Substitutions in a minibinder against an actinomycete SRPBCC family protein

A surface that mixes nonpolar patches with charged side chains and exposed backbone poses an awkward chemical problem, because a binder has to cover the greasy parts while compensating any polar group it cuts off from water. The site here, on an SRPBCC family protein from Actinomycetota, was of that kind, and the binder was a 63-residue miniprotein.

The target sequence, possibly one domain of the full protein: MARAWVTTSRRKRDNRTVRIEAQRELLAIRGDVWKLLAEPHHLSDWWPGYITIRPDRLGLAEGARWQVVRGNAPGLLRRPGGEGLIVVTSVEPGRRFAWRDVQQAFVAEIDLEPAGGGNTRATLSLEAPWWRLVVEGLRTEPPKALARLHALCQTAASL

The starting binder: MSELERKVRAEARRRARALIPLLMHDRPLRLKMRVRVRVGGRVYIKKVKVEVTRRSIEVTILN

The two are predicted to dock like this:
């Protein structure tokens, strides 16, 4: 970890959050991509860290609380997975889904924009305290998630 | 099993093999898809559900 990076964001107030983004063109129209995102159980198919999703009665709605089971962490600690909680923080049908992971202390957001040719441009951002990105191995999760979503969309939408 | 069902299952399995690299956590991956096949000069589109594991791809024809 670079010293200048740490010393400028650390000390007794050092819970500075950082935001990372990944972007990928998906080979499906925005509505078809949204169908995958709108099914809560599919989150465990494209977000690699979750094994099981148990939505609450609200389902895909702002304020909904979903129980999750996490897989083993890929980061430096390699912590075993376990039960956790996410809170749905934003839903804009066809355009945006965001959640906060309570235990891993990150906020994730996926935004959809039309791309030419019947494709969709997806932007997946993750905001967390900087040390979480390193220790929990979260830095690589957005591009991995988008790659998985790309394969799901391409398989599901192929006619 | 009819020729239509056989072709639908074969095509669904062929496409679903692309999901094998996505398998994680020793958990099955389940996905609905539409499958296009030709039988007797006619084209059919069938909706199926696939369940993918490292050992098998199971297909359920939905309609």
């Amino acid at each position: 970890m670079a010293r200048a990076w740490v010393t400028t964001s650390r000390r007794k107030r050092d819970n500075r959050t950082v935001r990372i983004e990944a972007q990928r063109e998906l080979l499906a129209i925005r509505g078809d991509v949204w169908k995958l995102l709108a099914e809560p159980h599919h989150l465990s198919d494209w977000w690699p860290g979750y094994i099981t999703i148990r939505p609450d009665r609200l389902g895909l709605a702002e304020g909904a609380r979903w129980q999750v089971v996490r897989g083993n962490a890929p980061g430096l600690l390699r912590r075993p997975g376990g039960e956790g909680l996410i809170v749905v923080t934003s839903v804009e049908p066809g355009r945006r889904f965001a959640w906060r992971d309570v235990q891993q202390a990150f906020v994730a957001e996926i935004d959809l924009e039309p791309a030419g040719g019947g494709n969709t441009r997806a932007t997946l951002s993750l905001e967390a305290p900087w040390w979480r990105l390193v220790v929990e191995g979260l830095r690589t999760e957005p591009p991995k998630a988008l790659a998985r979503l790309h394969a799901l969309c391409q398989t599901a939408a192929s006619l | 099993m009819s020729e239509l069902e056989r072709k639908v299952r074969a095509e669904a399995r062929r496409r679903a093999r692309a999901l094998i690299p996505l398998l994680m956590h020793d958990r099955p991956l389940r996905l609905k898809m539409r499958v296009r096949v030709r039988v007797g000069g006619r084209v059919y589109i069938k909706k199926v559900k696939v369940e993918v594991t490292r050992r098998s791809i199971e297909v359920t024809i939905l309609n």

Nothing was measured: the structures were computed, and the effect of each substitution was inferred from how the predicted interface was rated.

In the starting model, binder R15, L19 and L22 in the first helix lay against the target's C-terminal stretch, from R148 to S158. A binder loop carrying M24, H25 and R27 reached a second patch around target S44, D45, P48 and I51. The first strand then placed binder L29, L31 and R34 along target L152 to L159. Each round tested one substitution on the best design so far, called the reference.

Round one was R27→E. This binder loop arginine formed a salt bridge with target D45, hydrogen bonded to S44 and to the backbone of S44 and I51, and rested against both of those residues. When glutamate was introduced, the predicted complex was far weaker, and the starting design remained the reference. The variant could not be placed reliably on the target. Putting a negative charge beside D45 probably turned an attraction into a repulsion, besides removing the hydrogen bond donors.

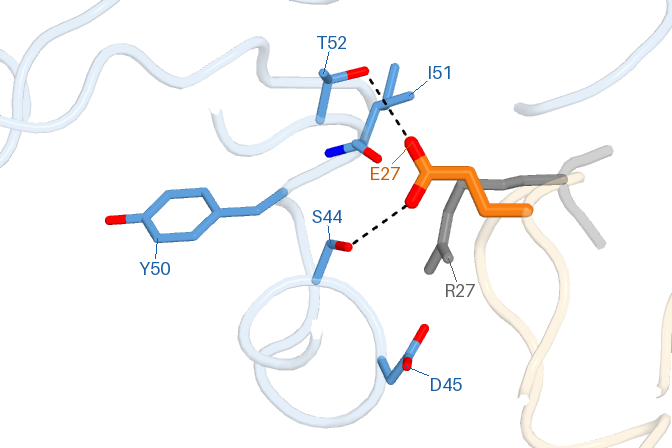
Binder R27→E near target S44, D45, Y50, I51 and T52, with the old side chain gray, the new one orange and target residues blue. Here and below, any dashes link polar atoms that lie close in one sampled model; only those that persist from model to model count as bonds in the text.

Round two, R27→V, put a small nonpolar residue in place of the same partner of target S44, D45 and I51. With valine, the binder was predicted to rank far below the reference, and its position on the target was uncertain. Since valine is neutral, repulsion was probably not the whole story with glutamate, and losing the arginine's own interactions seemed costly enough.

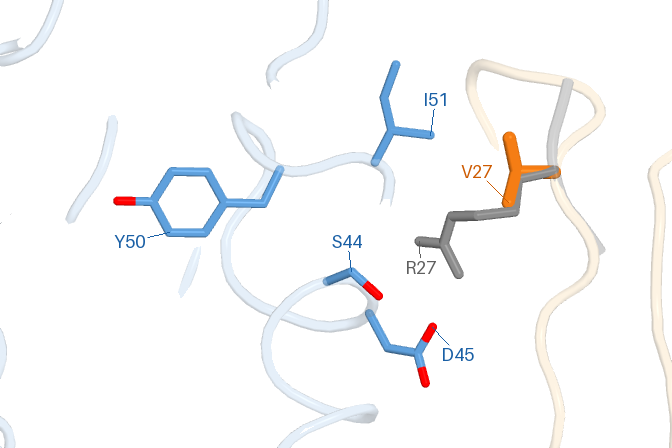
Binder R27→V, laid onto the earlier pose, with target S44, D45, Y50 and I51.

Round three made R30→H in the binder's strand, where the arginine only grazed target H42 and D45. The variant was predicted to lose much of its affinity and was dropped. No dependable binding mode emerged, and such marginal contacts did not explain so large an effect.

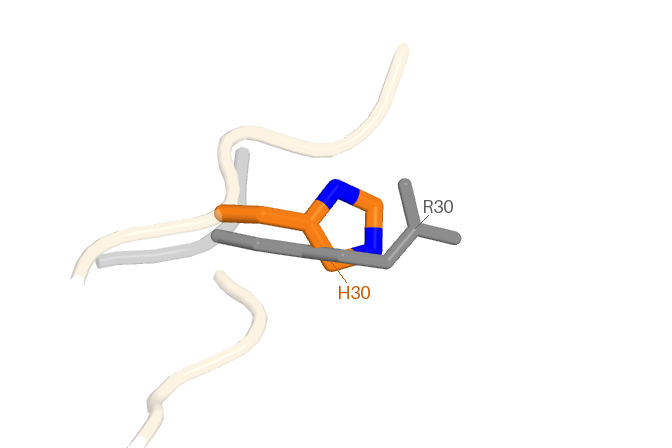
Binder R30→H, with no target residue near enough to be drawn.

Round four was M24→A, at a binder loop methionine that lay against target P48 and R148. Once alanine was in place, the binder was expected to hold the target far more loosely than the reference did. The modelled arrangement was too uncertain to read contacts from. Methionine had spanned the two parts of the site, and a lone methyl group was presumably too short to do so.

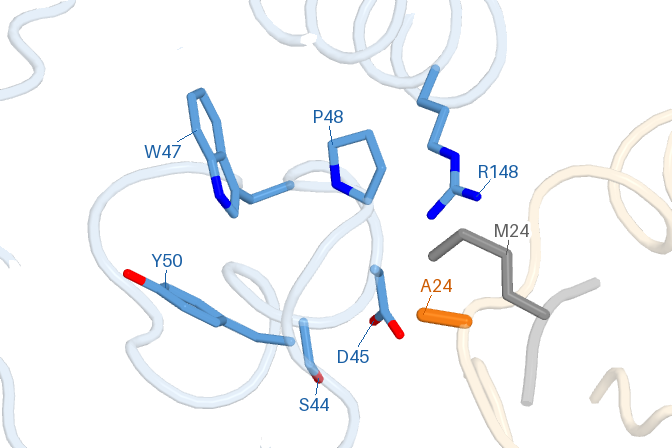
Binder M24→A among target S44, D45, W47, P48, Y50 and R148.

Round five moved to the binder's helix with L19→S, where leucine rested on target T155. Carrying serine, the binder was predicted to bind far worse than the reference, with no clear docking position. A small polar side chain probably left that part of the target helix uncovered, and serine's lower helix propensity may have added to the cost.

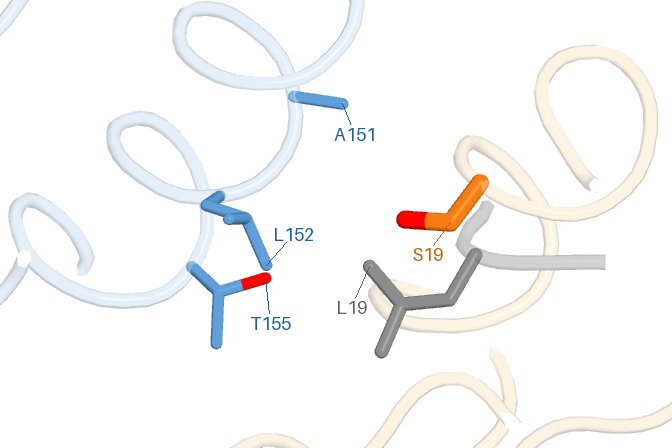
Binder L19→S opposite target A151, L152 and T155.

Round six tried K32→W, at a binder strand lysine that just brushed target A156. When tryptophan went in, the modelled complex was far weaker, so the starting design still stood. There was no trustworthy placement to inspect. The ring's bulk or the lost charge could have mattered, but the lysine's contacts offered no explanation.

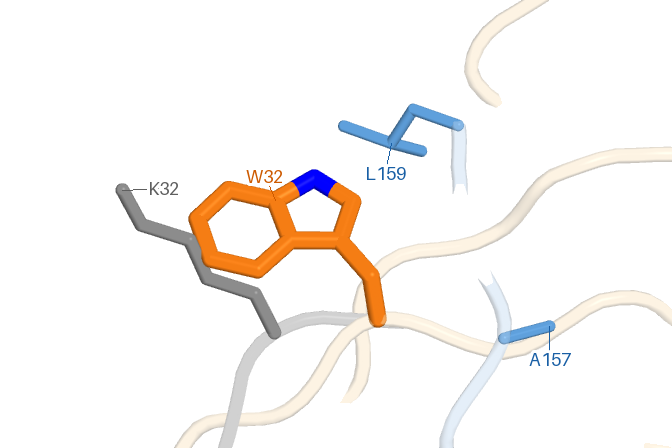
Binder K32→W near target A157 and L159.

Round seven, R30→S, returned to the binder arginine at the fringe of target H42 and D45. With serine, the binder ranked above the reference in predicted binding, and this variant became the new reference. S30 made the same faint contacts, so no new interaction accounted for the gain. Since histidine had also removed the arginine and fared badly, the benefit may have depended on serine's small size or its local backbone preferences.

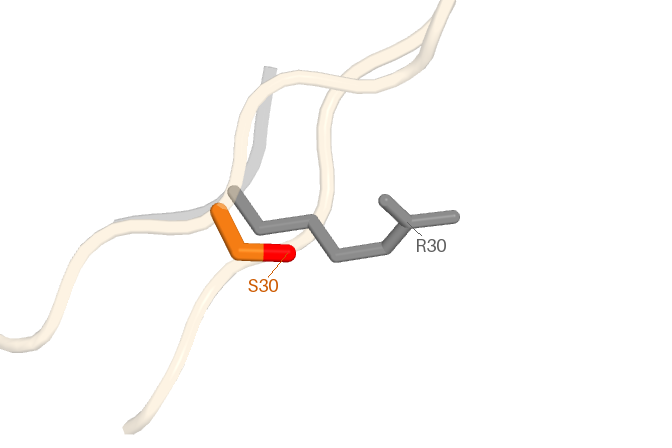
Binder R30→S, with no target residue within drawing distance.

Round eight tested M24→D on the S30 background, again replacing the binder methionine that touched target P48 and R148. The variant was expected to lose a great deal of affinity and was set aside. Aspartate might in principle have paired with R148, but no convincing complex formed in the model. Together with the alanine result, this suggested that the position needed a long nonpolar side chain.

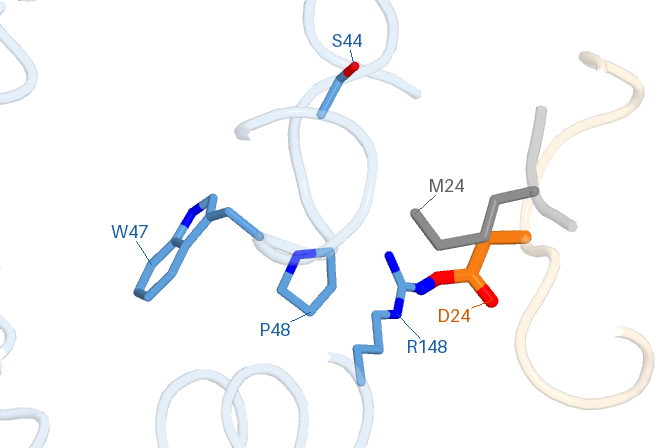
Binder M24→D beside target S44, W47, P48 and R148.

Round nine was L22→P. This binder helix leucine sat against target R148, A151 and L152, and its backbone hydrogen bonded to R148. Once proline took its place, predicted binding was far looser than for the reference, and the binder's orientation was unresolved. Proline lacks both leucine's reach and an amide hydrogen, so it probably gave up packing and distorted the helix as well.

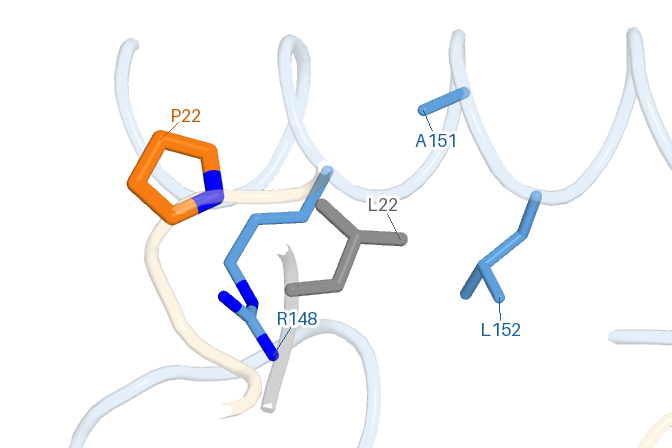
Binder L22→P, overlaid on the earlier pose, with target R148, A151 and L152.

Round ten made H25→N in the binder's loop, where histidine leaned on target I51 and hydrogen bonded to the backbone of P48. Carrying asparagine, the binder was computed to bind far worse than the reference, and it could not be positioned with any certainty. Asparagine can also donate a hydrogen bond, which suggested that the ring's shape or reach was what had been missed.

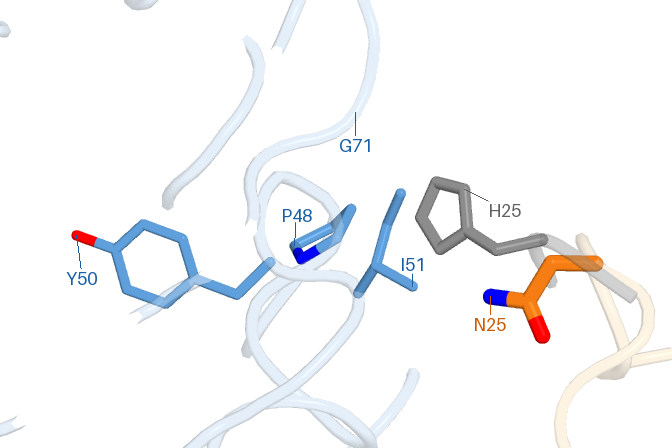
Binder H25→N, set onto the earlier pose, with target P48, Y50, I51 and G71.

Round eleven, K32→P, revisited the binder lysine that skimmed target A156. When proline was introduced, the predicted complex was far weaker than the reference. P32 made only glancing contact with target H42 and A156, while binder R34 and R36 both lost their packing against target L159. Proline fits poorly within a strand and may have shifted the segment after it. As tryptophan had also done badly, loss of the lysine itself could not be excluded.

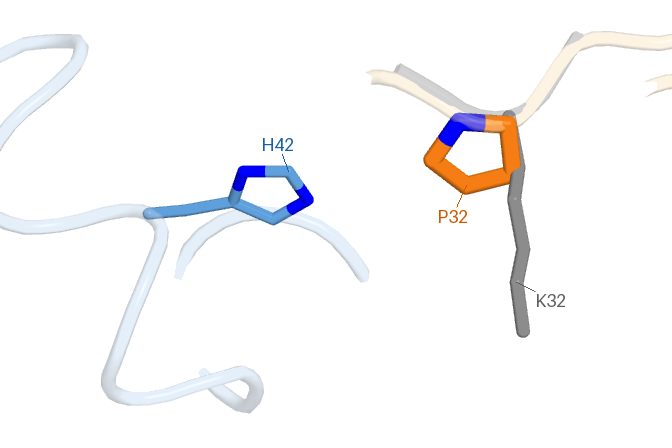
Binder K32→P with target H42.

Round twelve tried L22→F, enlarging the binder residue that lay on target R148, A151 and L152. With phenylalanine, the binder fell below the reference in predicted binding, though less severely than with proline. F22 kept the backbone hydrogen bond to R148 and touched target A147, R148 and A151, but no longer L152, while binder L19 gained contact with A151. The ring apparently fitted the spot less well than leucine, and the added contacts did not compensate.

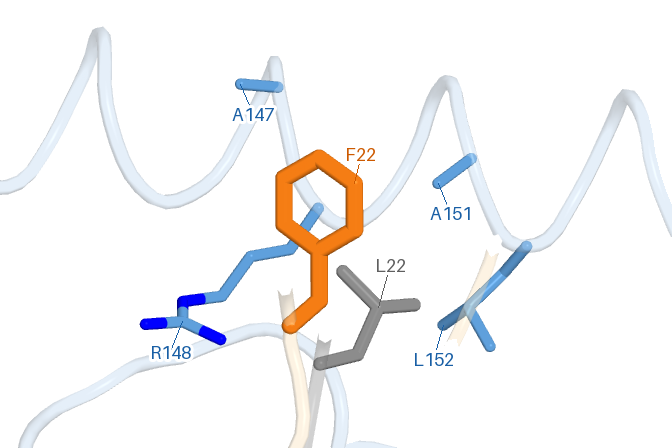
Binder L22→F against target A147, R148, A151 and L152.

Round thirteen was L29→I, at a binder strand leucine in contact with target L152. The variant was predicted to gain affinity and became the reference, now carrying both S30 and I29. Isoleucine lay against target D45 instead, and binder H25 lost its hydrogen bond to the backbone of target P48. Beta-branched residues favor strands, so better support for the local conformation was a plausible reason, although the contacts alone did not explain the gain.

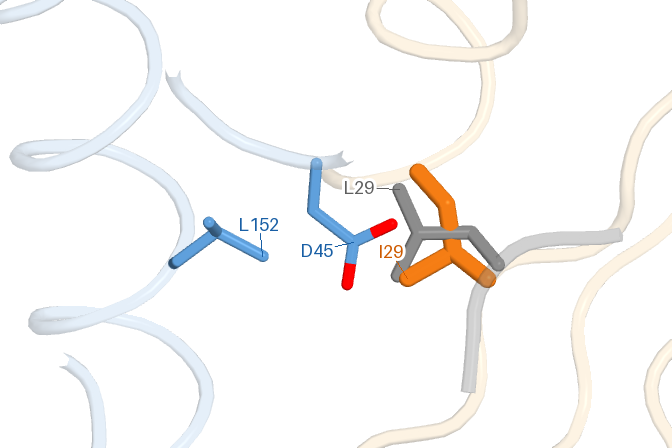
Binder L29→I with target D45 and L152.

Round fourteen made R27→K. In the current reference, this binder arginine paired with target D45, hydrogen bonded to S44 and the I51 backbone, and packed against I51. Once lysine was substituted, the binder was expected to bind about as before, and the reference kept its arginine. K27 retained the salt bridge, the S44 hydrogen bond and the I51 packing, but not the backbone hydrogen bond. A long, positively charged side chain therefore seemed to be the main requirement.

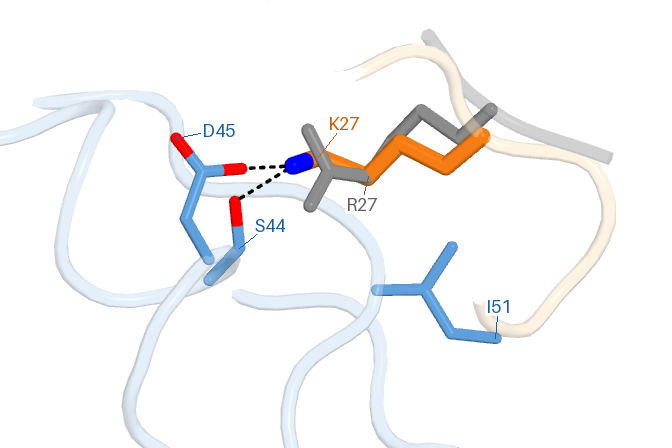
Binder R27→K beside target S44, D45 and I51.

Round fifteen, R27→A, trimmed that same partner of target S44, D45 and I51 to a methyl group. Carrying alanine, the binder was predicted to bind far worse than the reference. A27 kept only a trace of contact with I51, with no salt bridge or hydrogen bonds. This agreed with the glutamate, valine and lysine results in pointing to a need for positive charge with enough reach.

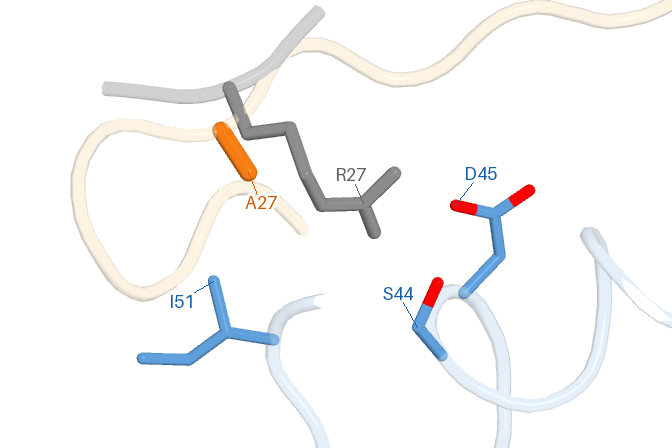
Binder R27→A with target S44, D45 and I51.

Round sixteen was H25→S, at the binder histidine whose remaining contact was its packing on target I51. When serine was introduced, the computed complex was far weaker and had no well-defined geometry, so histidine stayed. Because the reference had already lost the P48 hydrogen bond, this result and the asparagine one pointed to the ring's packing or its role in shaping the loop.

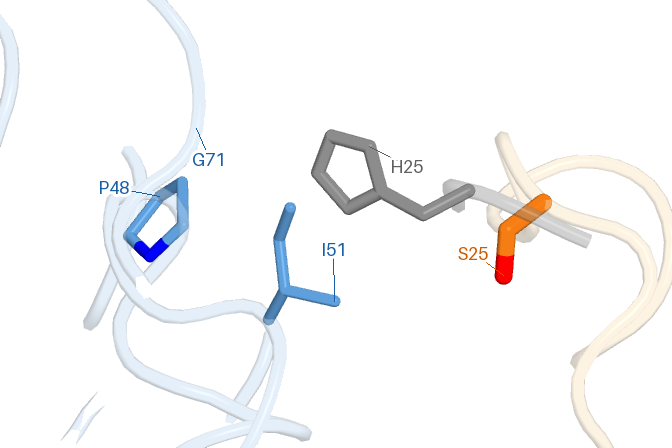
Binder H25→S, superimposed on the earlier pose, with target P48, I51 and G71.

The best design overall carried L29→I and R30→S: MSELERKVRAEARRRARALIPLLMHDRPISLKMRVRVRVGGRVYIKKVKVEVTRRSIEVTILN

It ranked far above the starting design in predicted binding, and its interface was modelled with confidence.

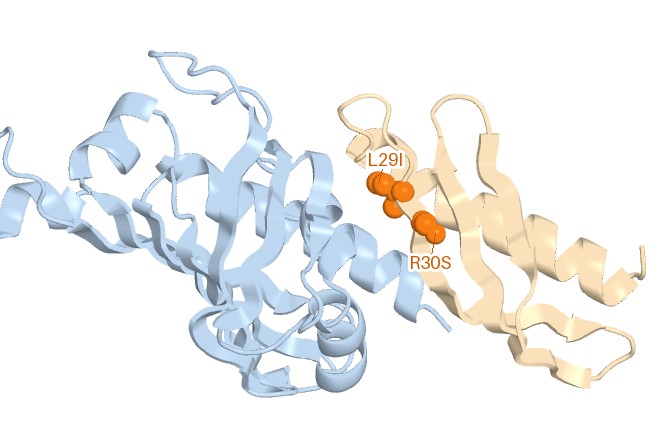
The whole final complex, with the target pale blue, the binder pale orange and the side chains from L29→I and R30→S as orange spheres.

Taken together, the predictions favored a binder that covered the target's C-terminal helix with nonpolar side chains. Binder L19 lay on target L152 and T155, and L22 on R148, A151 and L152, with leucine the best residue tried at each. In the final model, binder L31 and M33 extended that cover over target T155 and A156, R15 hydrogen bonded to the backbone of T155 and S158, and R34 paired with target D32 and made a backbone hydrogen bond to A156, though it sat near the like charge of K35. Those four binder positions were never varied, so their importance remained untested.

In the binder's loop, the predictions favored arginine or lysine at 27 to meet target D45 and S44, a long nonpolar residue such as methionine at 24 against P48 and R148, and histidine at 25 against I51. In the strand, they preferred isoleucine at 29, serine at 30 and the original lysine at 32. They disfavored short or acidic residues at 24 and 27, smaller polar residues at 19 and 25, proline at 22 or 32, and aromatic rings at 22, 30 or 32, even though the last two positions hardly touched the target.